The target, a bacterial DUF4398 domain-containing protein: MIRFTTVSVCMALSLSLAAGCNKAQDEQRKADEARAEADNKVNEANREATDKINAAQAEADKKVADAQANFLKLREDYRHDVTEDLVKVDKSIADLDAKAKTEKGKSKAELDAALPNIRTLRENVATEYRSLELASAITWDDAKGRVNKAVDELKKAIDKVD

The starting design, an 81-residue minibinder: SPEDEAAEALLDFIASRLDFGEERIRVKYDVLRELRARGPGISTREIIRIVLENISQQTGVEPQRAAEIIAEFVEELFRRA

This is the structural model for those sequences.
């Protein structure tokens, strides 16, 4: 760095001649003007960068808001579909519970053996459904897949004994 | 956190569309640090602003180009839904 060189040059010029003193004042004025012009260019560049960021933000906000609205609709539609399926599933489980009370022999033994697993699978669906309710747009696909799998496994277990 | 996971996924997506692999590490670190300083519950709008500002300040990517890629990221998420 040349900080000491700059100071030395200014001191030498101030001690020289009256003509040198006038030239040093002119050079100082030119340096001040150049700095002011550079500051103005930096300020303009900063304002332009801010304007570009604000415009980019507004465009991104609009696109994200539109996508969020669509995502919320798809999310609610899936939740509705799952809820409708679970109403039917819960009725099937209730019917199996009632059948297990009136069945005898091998049929009763099969129902009594299967129903605890069916209840566990139903609890797993509830667990995955709660996880789905907390899922973000990024994690939604994985959470939806886990609910689908849990419901499929439950339906298969019910079908085996229905 | 969900906000950190969202920001990381977004930054990885942006980096895959734009060739700034080395700058990606610095941008990601600074974005995540700023998100943690803001705390939980930061809005999507604030996350987008933090990402746009850090990309604009630390890379040669125009903010409008980054915003277009953010929109592509969100559309890709919905394609899976």
């Amino acid at each position: 760095m040349i900080r000491f060189t700059t100071v030395s040059v200014c001191m030498a010029l101030s001690l020289s001649l009256a003509a040198g003193c006038n030239k040093a004042q002119d050079e100082q004025r030119k340096a001040d003007e150049a700095r002011a012009e550079a500051d103005n260019k930096v300020n303009e560049a900063n304002r332009e960068a801010t304007d570009k960021i604000n415009a980019a933000q507004a465009e991104a906000d609009k696109k994200v808001a539109d996508a969020q609205a669509n995502f919320l609709k798809l999310r609610e539609d899936y939740r509705h579909d799952v809820t409708e399926d679970l109403v039917k599933v819960d009725k099937s489980i209730a019917d199996l519970d009632a059948k297990a009370k009136t069945e005898k022999g091998k049929s009763k033994a099969e129902l009594d053996a299967a129903l605890p697993n069916i209840r566990t699978l139903r609890e797993n669906v509830a667990t995955e459904y709660r996880s789905l309710e907390l899922a973000s747009a990024i994690t939604w696909d994985d959470a939806k897949g886990r609910v689908n799998k849990a419901v499929d496994e439950l339906k298969k277990a019910i079908d085996k004994v229905d | 956190s969900p906000e950190d996971e969202a920001a990381e996924a977004l930054l990885d997506f942006i980096a895959s569309r734009l060739d700034f692999g080395e700058e990606r590490i610095r941008v990601k670190y600074d974005v995540l640090r700023e998100l943690r300083a803001r705390g939980p519950g930061i809005s999507t709008r604030e996350i987008i602003r933090i990402v746009l500002e850090n990309i604009s300040q630390q890379t040669g990517v125009e903010p409008q180009r980054a915003a277009e890629i953010i929109a592509e990221f969100v559309e890709e998420l919905f394609r899976r839904a």

The site runs along a target helix from K52 to L74, where small or greasy residues lie among charged and polar ones. It also takes in a second stretch, L134 to K144, which includes the loop S136 to I138. The binder meets it mainly with helices 3 and 4, and helix 1 reaches the loop. All structures and effects here come from computation, and none has been measured. Each candidate is built on the current lead, initially the starting design, and compared with it.

Binder I48, in helix 3, rests on target A60 and V64, while the terminal A81 makes a backbone hydrogen bond to target K144. Would I48L+A81I help or hurt the interaction? It is predicted to hurt, and both changes are dropped. The model finds no reliable binding arrangement. Either a reshaped side chain at 48 or extra bulk at 81 could be responsible.

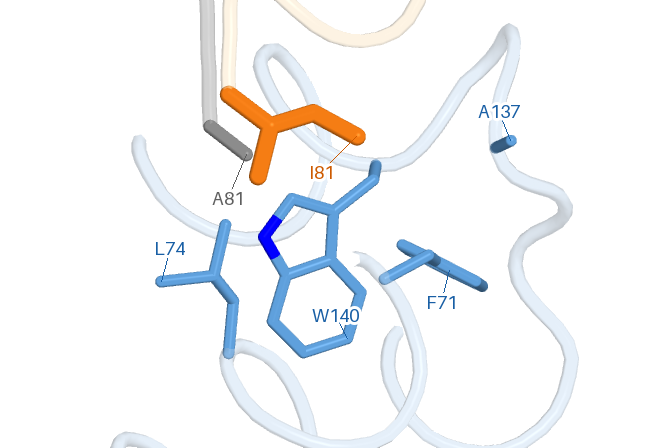
A81I is shown near target F71, L74, A137 and W140, with the old side chain gray, the new one orange and target residues blue. These views use one predicted model apiece and draw its polar contacts as dashes; a bond that most other predictions lack is treated as absent in the text.

Binder A71, in helix 4, touches target K63. Does A71I undermine what the current lead does well? No, the prediction is that it builds on it, and this candidate becomes the lead. Isoleucine keeps K63 and also reaches target E59 and A60. It probably fills space that alanine leaves open, since even charged residues such as lysine and glutamate have hydrocarbon stems to pack against.

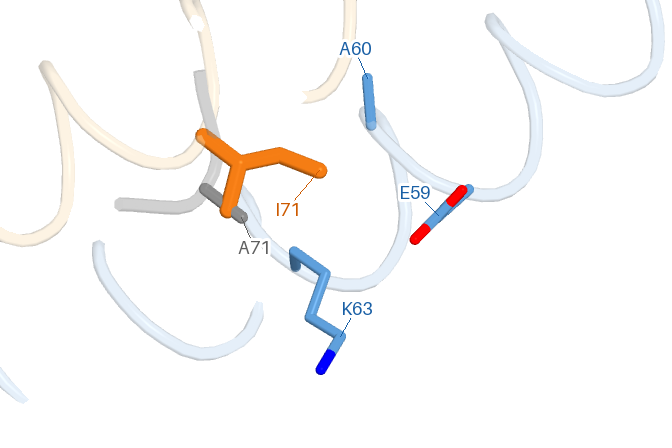
A71I is shown with target E59, A60 and K63.

Binder A67, one turn earlier, sits against target A56. Suppose A67N were present. Would this be a poorer binder? Yes, a far poorer one by prediction, so the change is set aside. No dependable complex emerges. A larger, polar side chain may be hard to accommodate with the binder seated as it is in this lead.

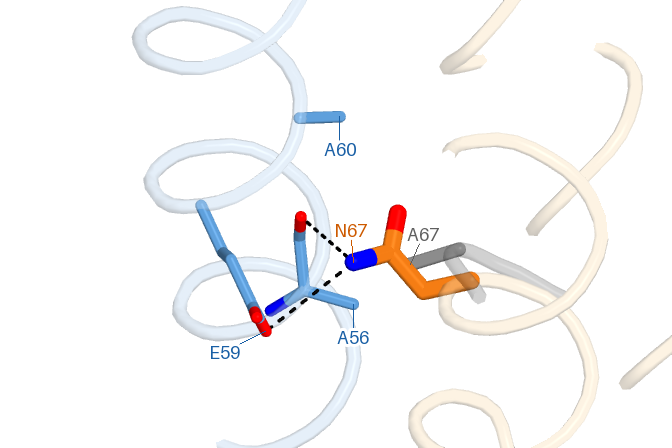
A67N is shown with target A56, E59 and A60.

In the current lead, binder A81 lies against target F71 and L74 and retains its backbone bond to K144. Does A81L tend to improve or spoil binding? Here it is predicted to spoil it, and the lead stands. Leucine touches target F71 and W140 but gives up L74 and the K144 bond. In this setting, the new aromatic neighbor apparently does not repay those losses.

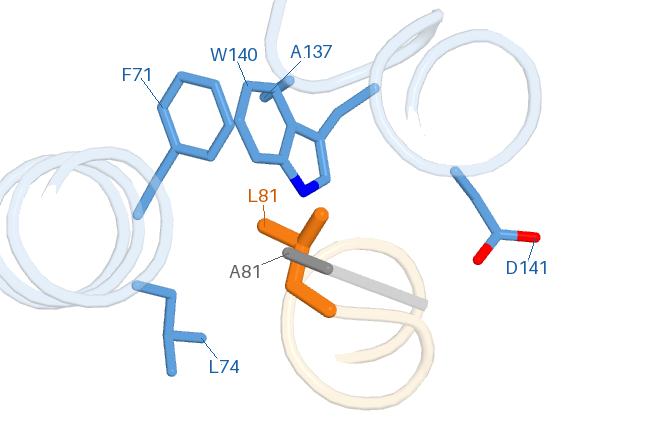
A81L is shown with target F71, L74, A137, W140 and D141.

Binder I48 still covers target A60 and V64. Is I48A likely to strengthen binding? No, it is predicted to weaken it greatly, and isoleucine stays. The binder can no longer be placed with confidence. Cutting the side chain back to a methyl group probably leaves a hollow over a nonpolar patch in the middle of the site.

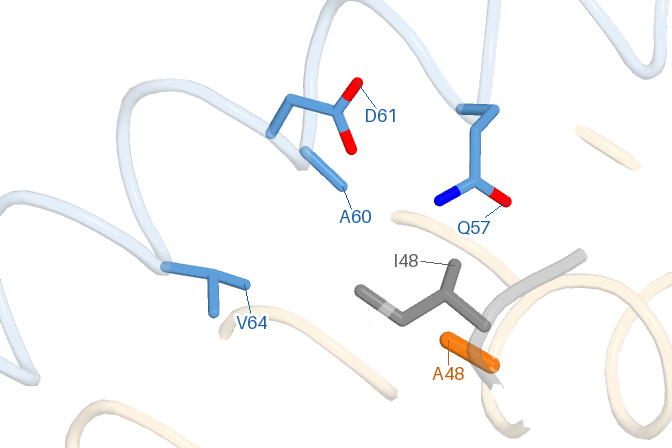
I48A is shown with target Q57, A60, D61 and V64.

Binder A6, in helix 1, only grazes target I138, and T44, in helix 3, forms a hydrogen bond to target Q68. Does A6I+T44W improve binding, or is it a liability? It improves predicted binding, and both changes go forward. I6 now packs against target I138, W44 lies on target V64, and binder I48 picks up target Q57. More buried nonpolar surface is a plausible reason, though the two changes cannot be credited separately.

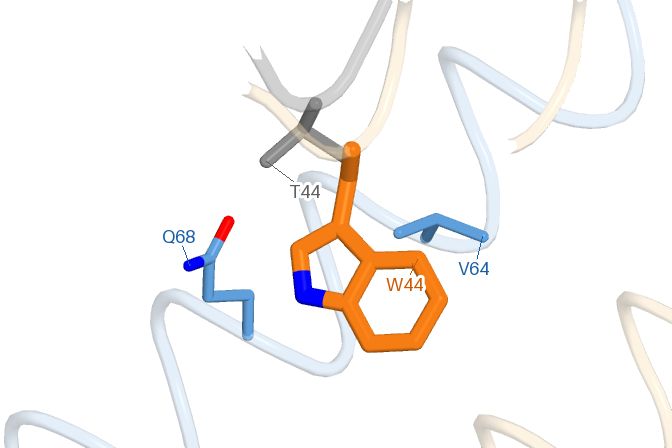
T44W is shown with target V64 and Q68.

Binder E5 brushes target S136, I138 and T139, while R80, late in helix 4, leans on target D141. Would E5Q+R80K help or hurt? Neither, really, according to the prediction, so the lead is unchanged. Q5 just reaches target I138, and K80 skims W140 and D141. Both are conservative changes at the rim, where this lead seems to depend little on the exact side chain.

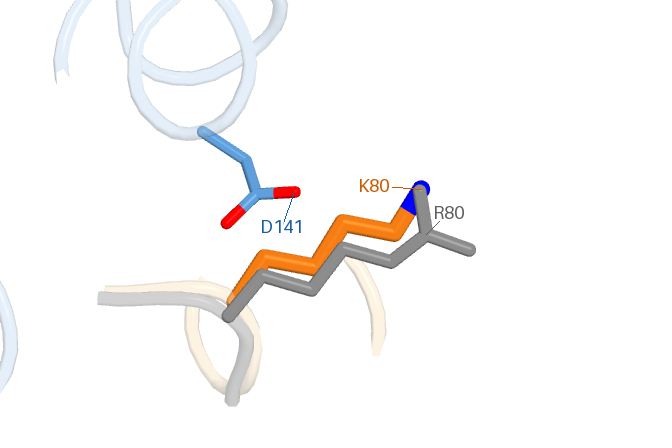
R80K is shown with target D141.

Binder E5 has those same faint contacts, and A9, a turn along helix 1, is only lightly against target I138. Does E5D+A9S undermine the current lead? No, its predicted binding keeps pace, but the changes are not adopted. D5 and S9 each graze target I138. With so little contact before or after, there is probably little to gain or lose.

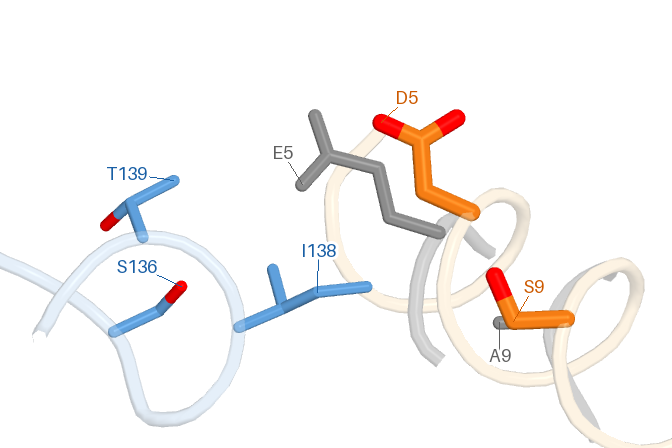
E5D and A9S are shown with target S136, I138 and T139.

Binder L52, in helix 3, packs against target A56 and Q57, and A81 now touches only target F71 and L74. Suppose L52R+A81L were present. Would the binder become poorer? No, it is predicted to be a better one, and it takes the lead. R52 forms a salt bridge with target D61, and L81 meets target F71 and W140.

The binder also shifts on the target. Its P2 and E5 settle against target S136, with E5 making a hydrogen bond. Its R45 loses a salt bridge to D61 and a backbone bond to Q57, and W44 leaves target V64. Because A81L alone was unfavorable earlier, it is tempting to credit the arginine. However, the lead has changed since then, and A81 no longer has a K144 bond to lose, so either change may contribute.

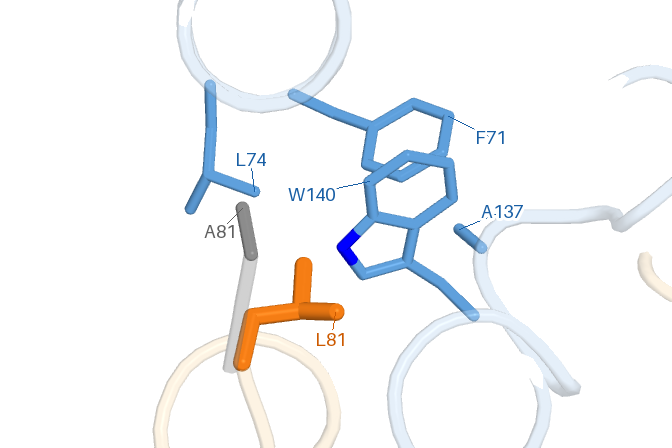
A81L is shown with target F71, L74, A137 and W140.

Binder W44 now spans target A67, Q68, F71 and A137, with a backbone hydrogen bond to Q68. In helix 4, binder A67 touches target A56 and Q57, and F78 touches target A67 and N70. Binder Y29, in helix 2, has no steady partner on the target. Does Y29R+W44D+A67N+F78E tend to improve or spoil binding? It is predicted to spoil it badly, and the candidate is discarded.

R29 stays clear of the target, and D44 only skims V64, Q68 and A137. N67 adds target A60, while E78 keeps only target A67. Elsewhere, binder I6 gains target S136 and L81 gains L74, but E5 loses its packing on S136 and L77 loses A137. Replacing a broad ring with a short acid at 44 is the likeliest cost, although it is not tested alone.

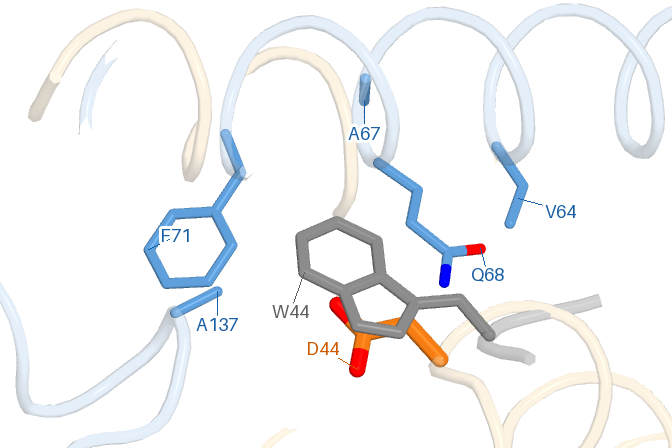
W44D is shown with target V64, A67, Q68, F71 and A137.

Binder P2 and E5 both rest on target S136, and E5 is hydrogen bonded to it. Is P2G+E5M likely to strengthen binding? No, the prediction is much weaker binding, with no trustworthy placement, and the lead holds. Glycine removes proline's ring and rigidity, and methionine is a poor hydrogen bonding partner. Position 5 tolerated changes before the shift, but this end of helix 1 may matter more now that it engages the loop.

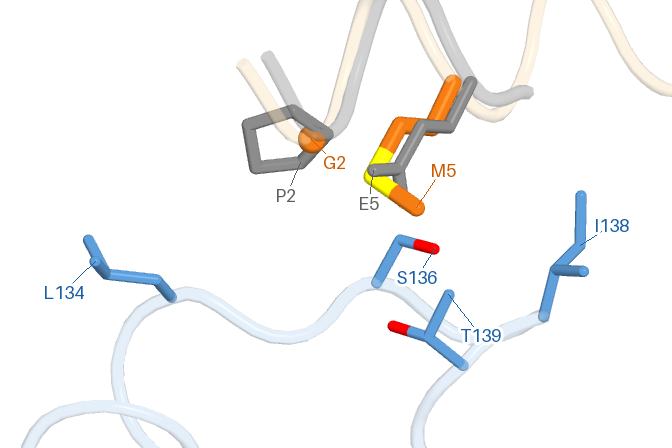
P2G and E5M are shown with target L134, S136, I138 and T139.

Binder I71 packs against target E59, A60 and K63. Does I71L improve binding, or is it a liability? It is a predicted liability, so isoleucine remains. Leucine touches the same residues, and binder V74 even gains target K63, so the contacts do not explain the loss. Isoleucine branches closer to the backbone, which may simply fit this spot better.

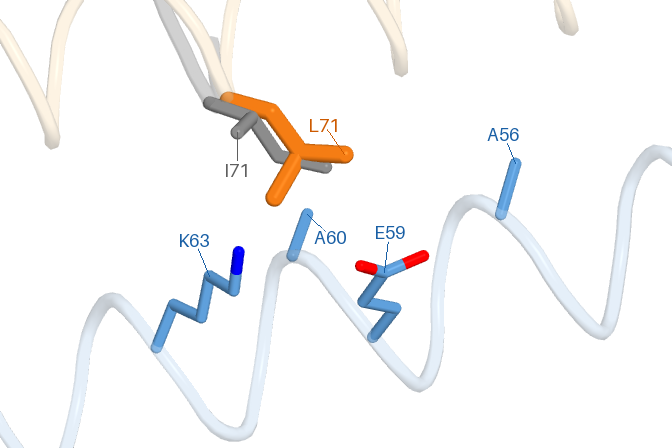
I71L is shown with target A56, E59, A60 and K63.

Binder W44 covers target A67, Q68, F71 and A137, and L81 adjoins target F71 and W140. Would W44D+L81A help or hurt? It is predicted to hurt severely, and neither change is kept. The model yields no convincing complex. Both changes strip nonpolar bulk from around target F71. This is another steep fall involving W44D, which strengthens the suspicion against it without isolating it.

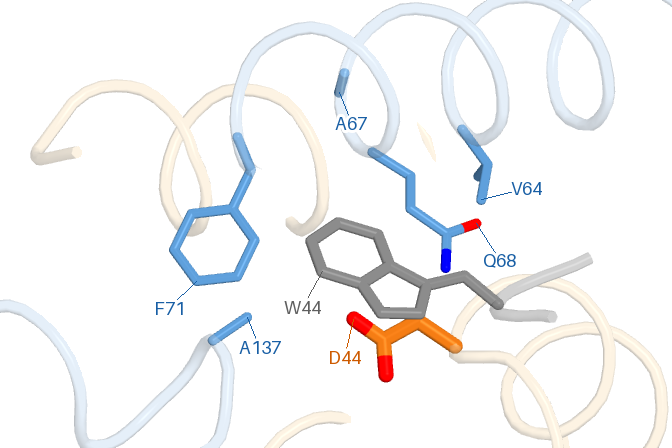
W44D is shown with target V64, A67, Q68, F71 and A137.

Binder A9 now packs against target I138, while R80 makes only glancing contact with target D141. Does A9G+R80F undermine the current lead? Yes, predicted binding falls sharply, and the pair is rejected. The binder's position becomes uncertain. Glycine removes the methyl group facing I138 and may loosen helix 1, while phenylalanine replaces a positive charge near an acid. Either could be the cause.

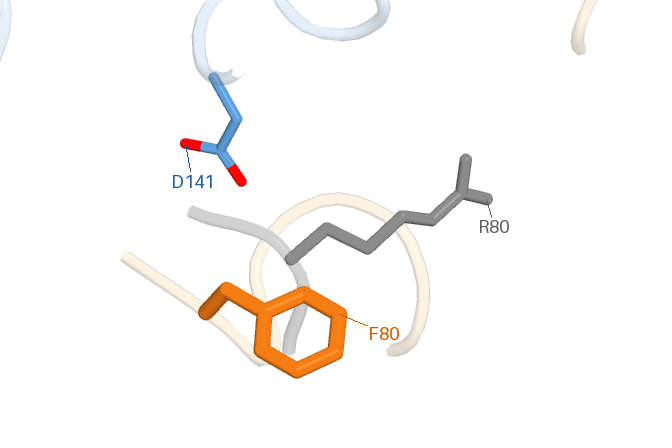
R80F is shown with target D141.

Binder R45 lies against target D61, and Q64, in helix 4, grazes target K52, I53 and A56. Binder A67 touches target A56 and Q57, and F78 touches target A67 and N70. Suppose R45V+Q64L+A67N+F78E were present. Would this be a poorer binder? No, a better one in the model, and the whole set passes into the lead.

V45 packs against target D61, V64 and A65, and L64 against target K52 and I53. Binder R49 gains a salt bridge to D61. N67 reaches target A56, Q57 and A60, while E78 retains target A67. The same lead fared far worse when A67N+F78E came with Y29R+W44D, so the accompanying changes make the difference. Better nonpolar packing at 45 and 64 is a plausible source of the gain. Asparagine at 67, so costly alone before the shift, is at least tolerated here.

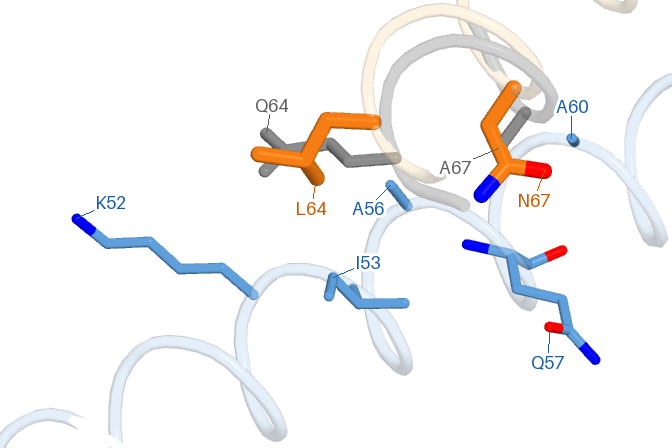
Q64L and A67N are shown with target K52, I53, A56, Q57 and A60.

Binder A66, in helix 4, makes no lasting contact with the target. Does A66L tend to improve or spoil binding? By prediction it seems to do neither, and the lead keeps alanine. Leucine also finds no partner, and binder I6 loses its packing on target I138 at no evident cost. The added bulk probably lies too far from the target to be useful.

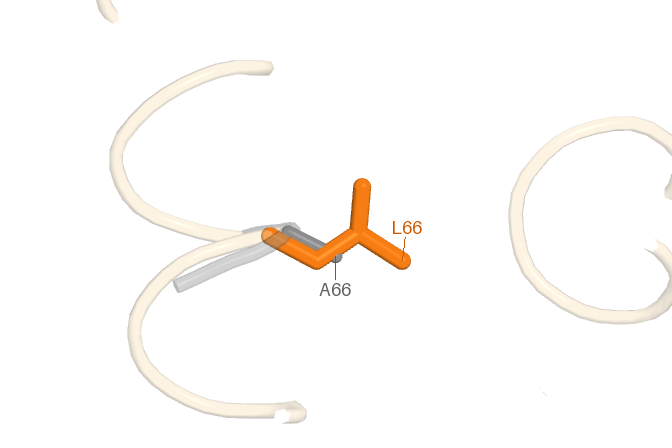
A66L is shown with no target residue close enough to be drawn.

Along helix 4, binder P63 touches target I53, L64 touches K52 and I53, F73 grazes I138, and V74 rests on V64. Is P63H+L64F+F73H+V74N likely to strengthen binding? No, it is expected to weaken it drastically, and the lead stays. No credible bound arrangement is found. Larger rings may crowd target I53, and the more polar residues at 73 and 74 may suit their greasy neighbors poorly, but the blame cannot be divided.

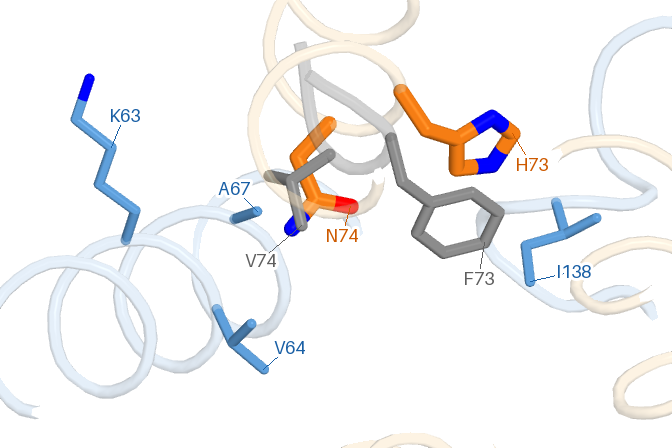
F73H and V74N are shown with target K63, V64, A67 and I138.

The best design overall carries A6I+T44W+R45V+L52R+Q64L+A67N+A71I+F78E+A81L. Its interface is modelled with confidence, and it is predicted to bind far better than the start.

Its sequence is: SPEDEIAEALLDFIASRLDFGEERIRVKYDVLRELRARGPGISWVEIIRIVRENISQQTGVEPLRANEIIIEFVEELERRL

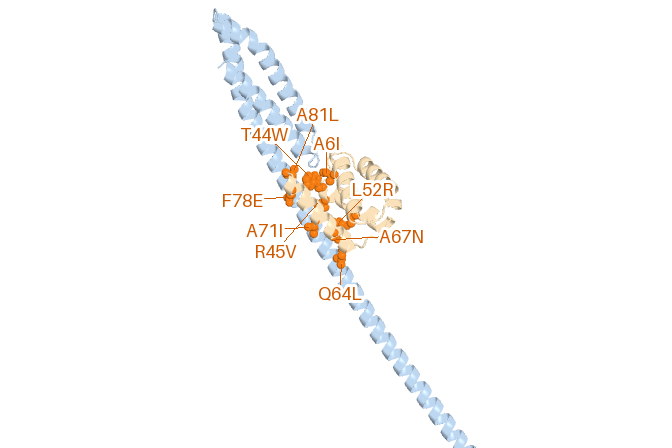
The final complex is shown with the target pale blue, the binder pale orange and the side chains that differ from the start as orange spheres.

For this target, the predictions favor nonpolar side chains fitted along the site's main helix. The clearest evidence is for isoleucine at binder position 71, where it beats both alanine and leucine, and at 48, where alanine is far worse. Support from combined changes points to a large aromatic at 44, valine at 45 and leucine at 64. Binder P63 and V74 continue this surface against target I53 and V64.

Around that core, the favored design sets binder R49 and R52 against target D61, and E75 against target K63. It holds the target's loop with P2 and a hydrogen bonding E5 at S136, and with I6, A9 and L77 at I138. Binder N67 and L81 depend on their setting, as each lowers predicted binding when introduced alone into an earlier lead.

The predictions argue against shrinking the side chain at 48 and, less directly, against a short acid at 44, glycine at the contact positions of helix 1, and wholesale replacement of the nonpolar contacts of helix 4. Added bulk at a position that misses the target, such as 66, brings no predicted gain.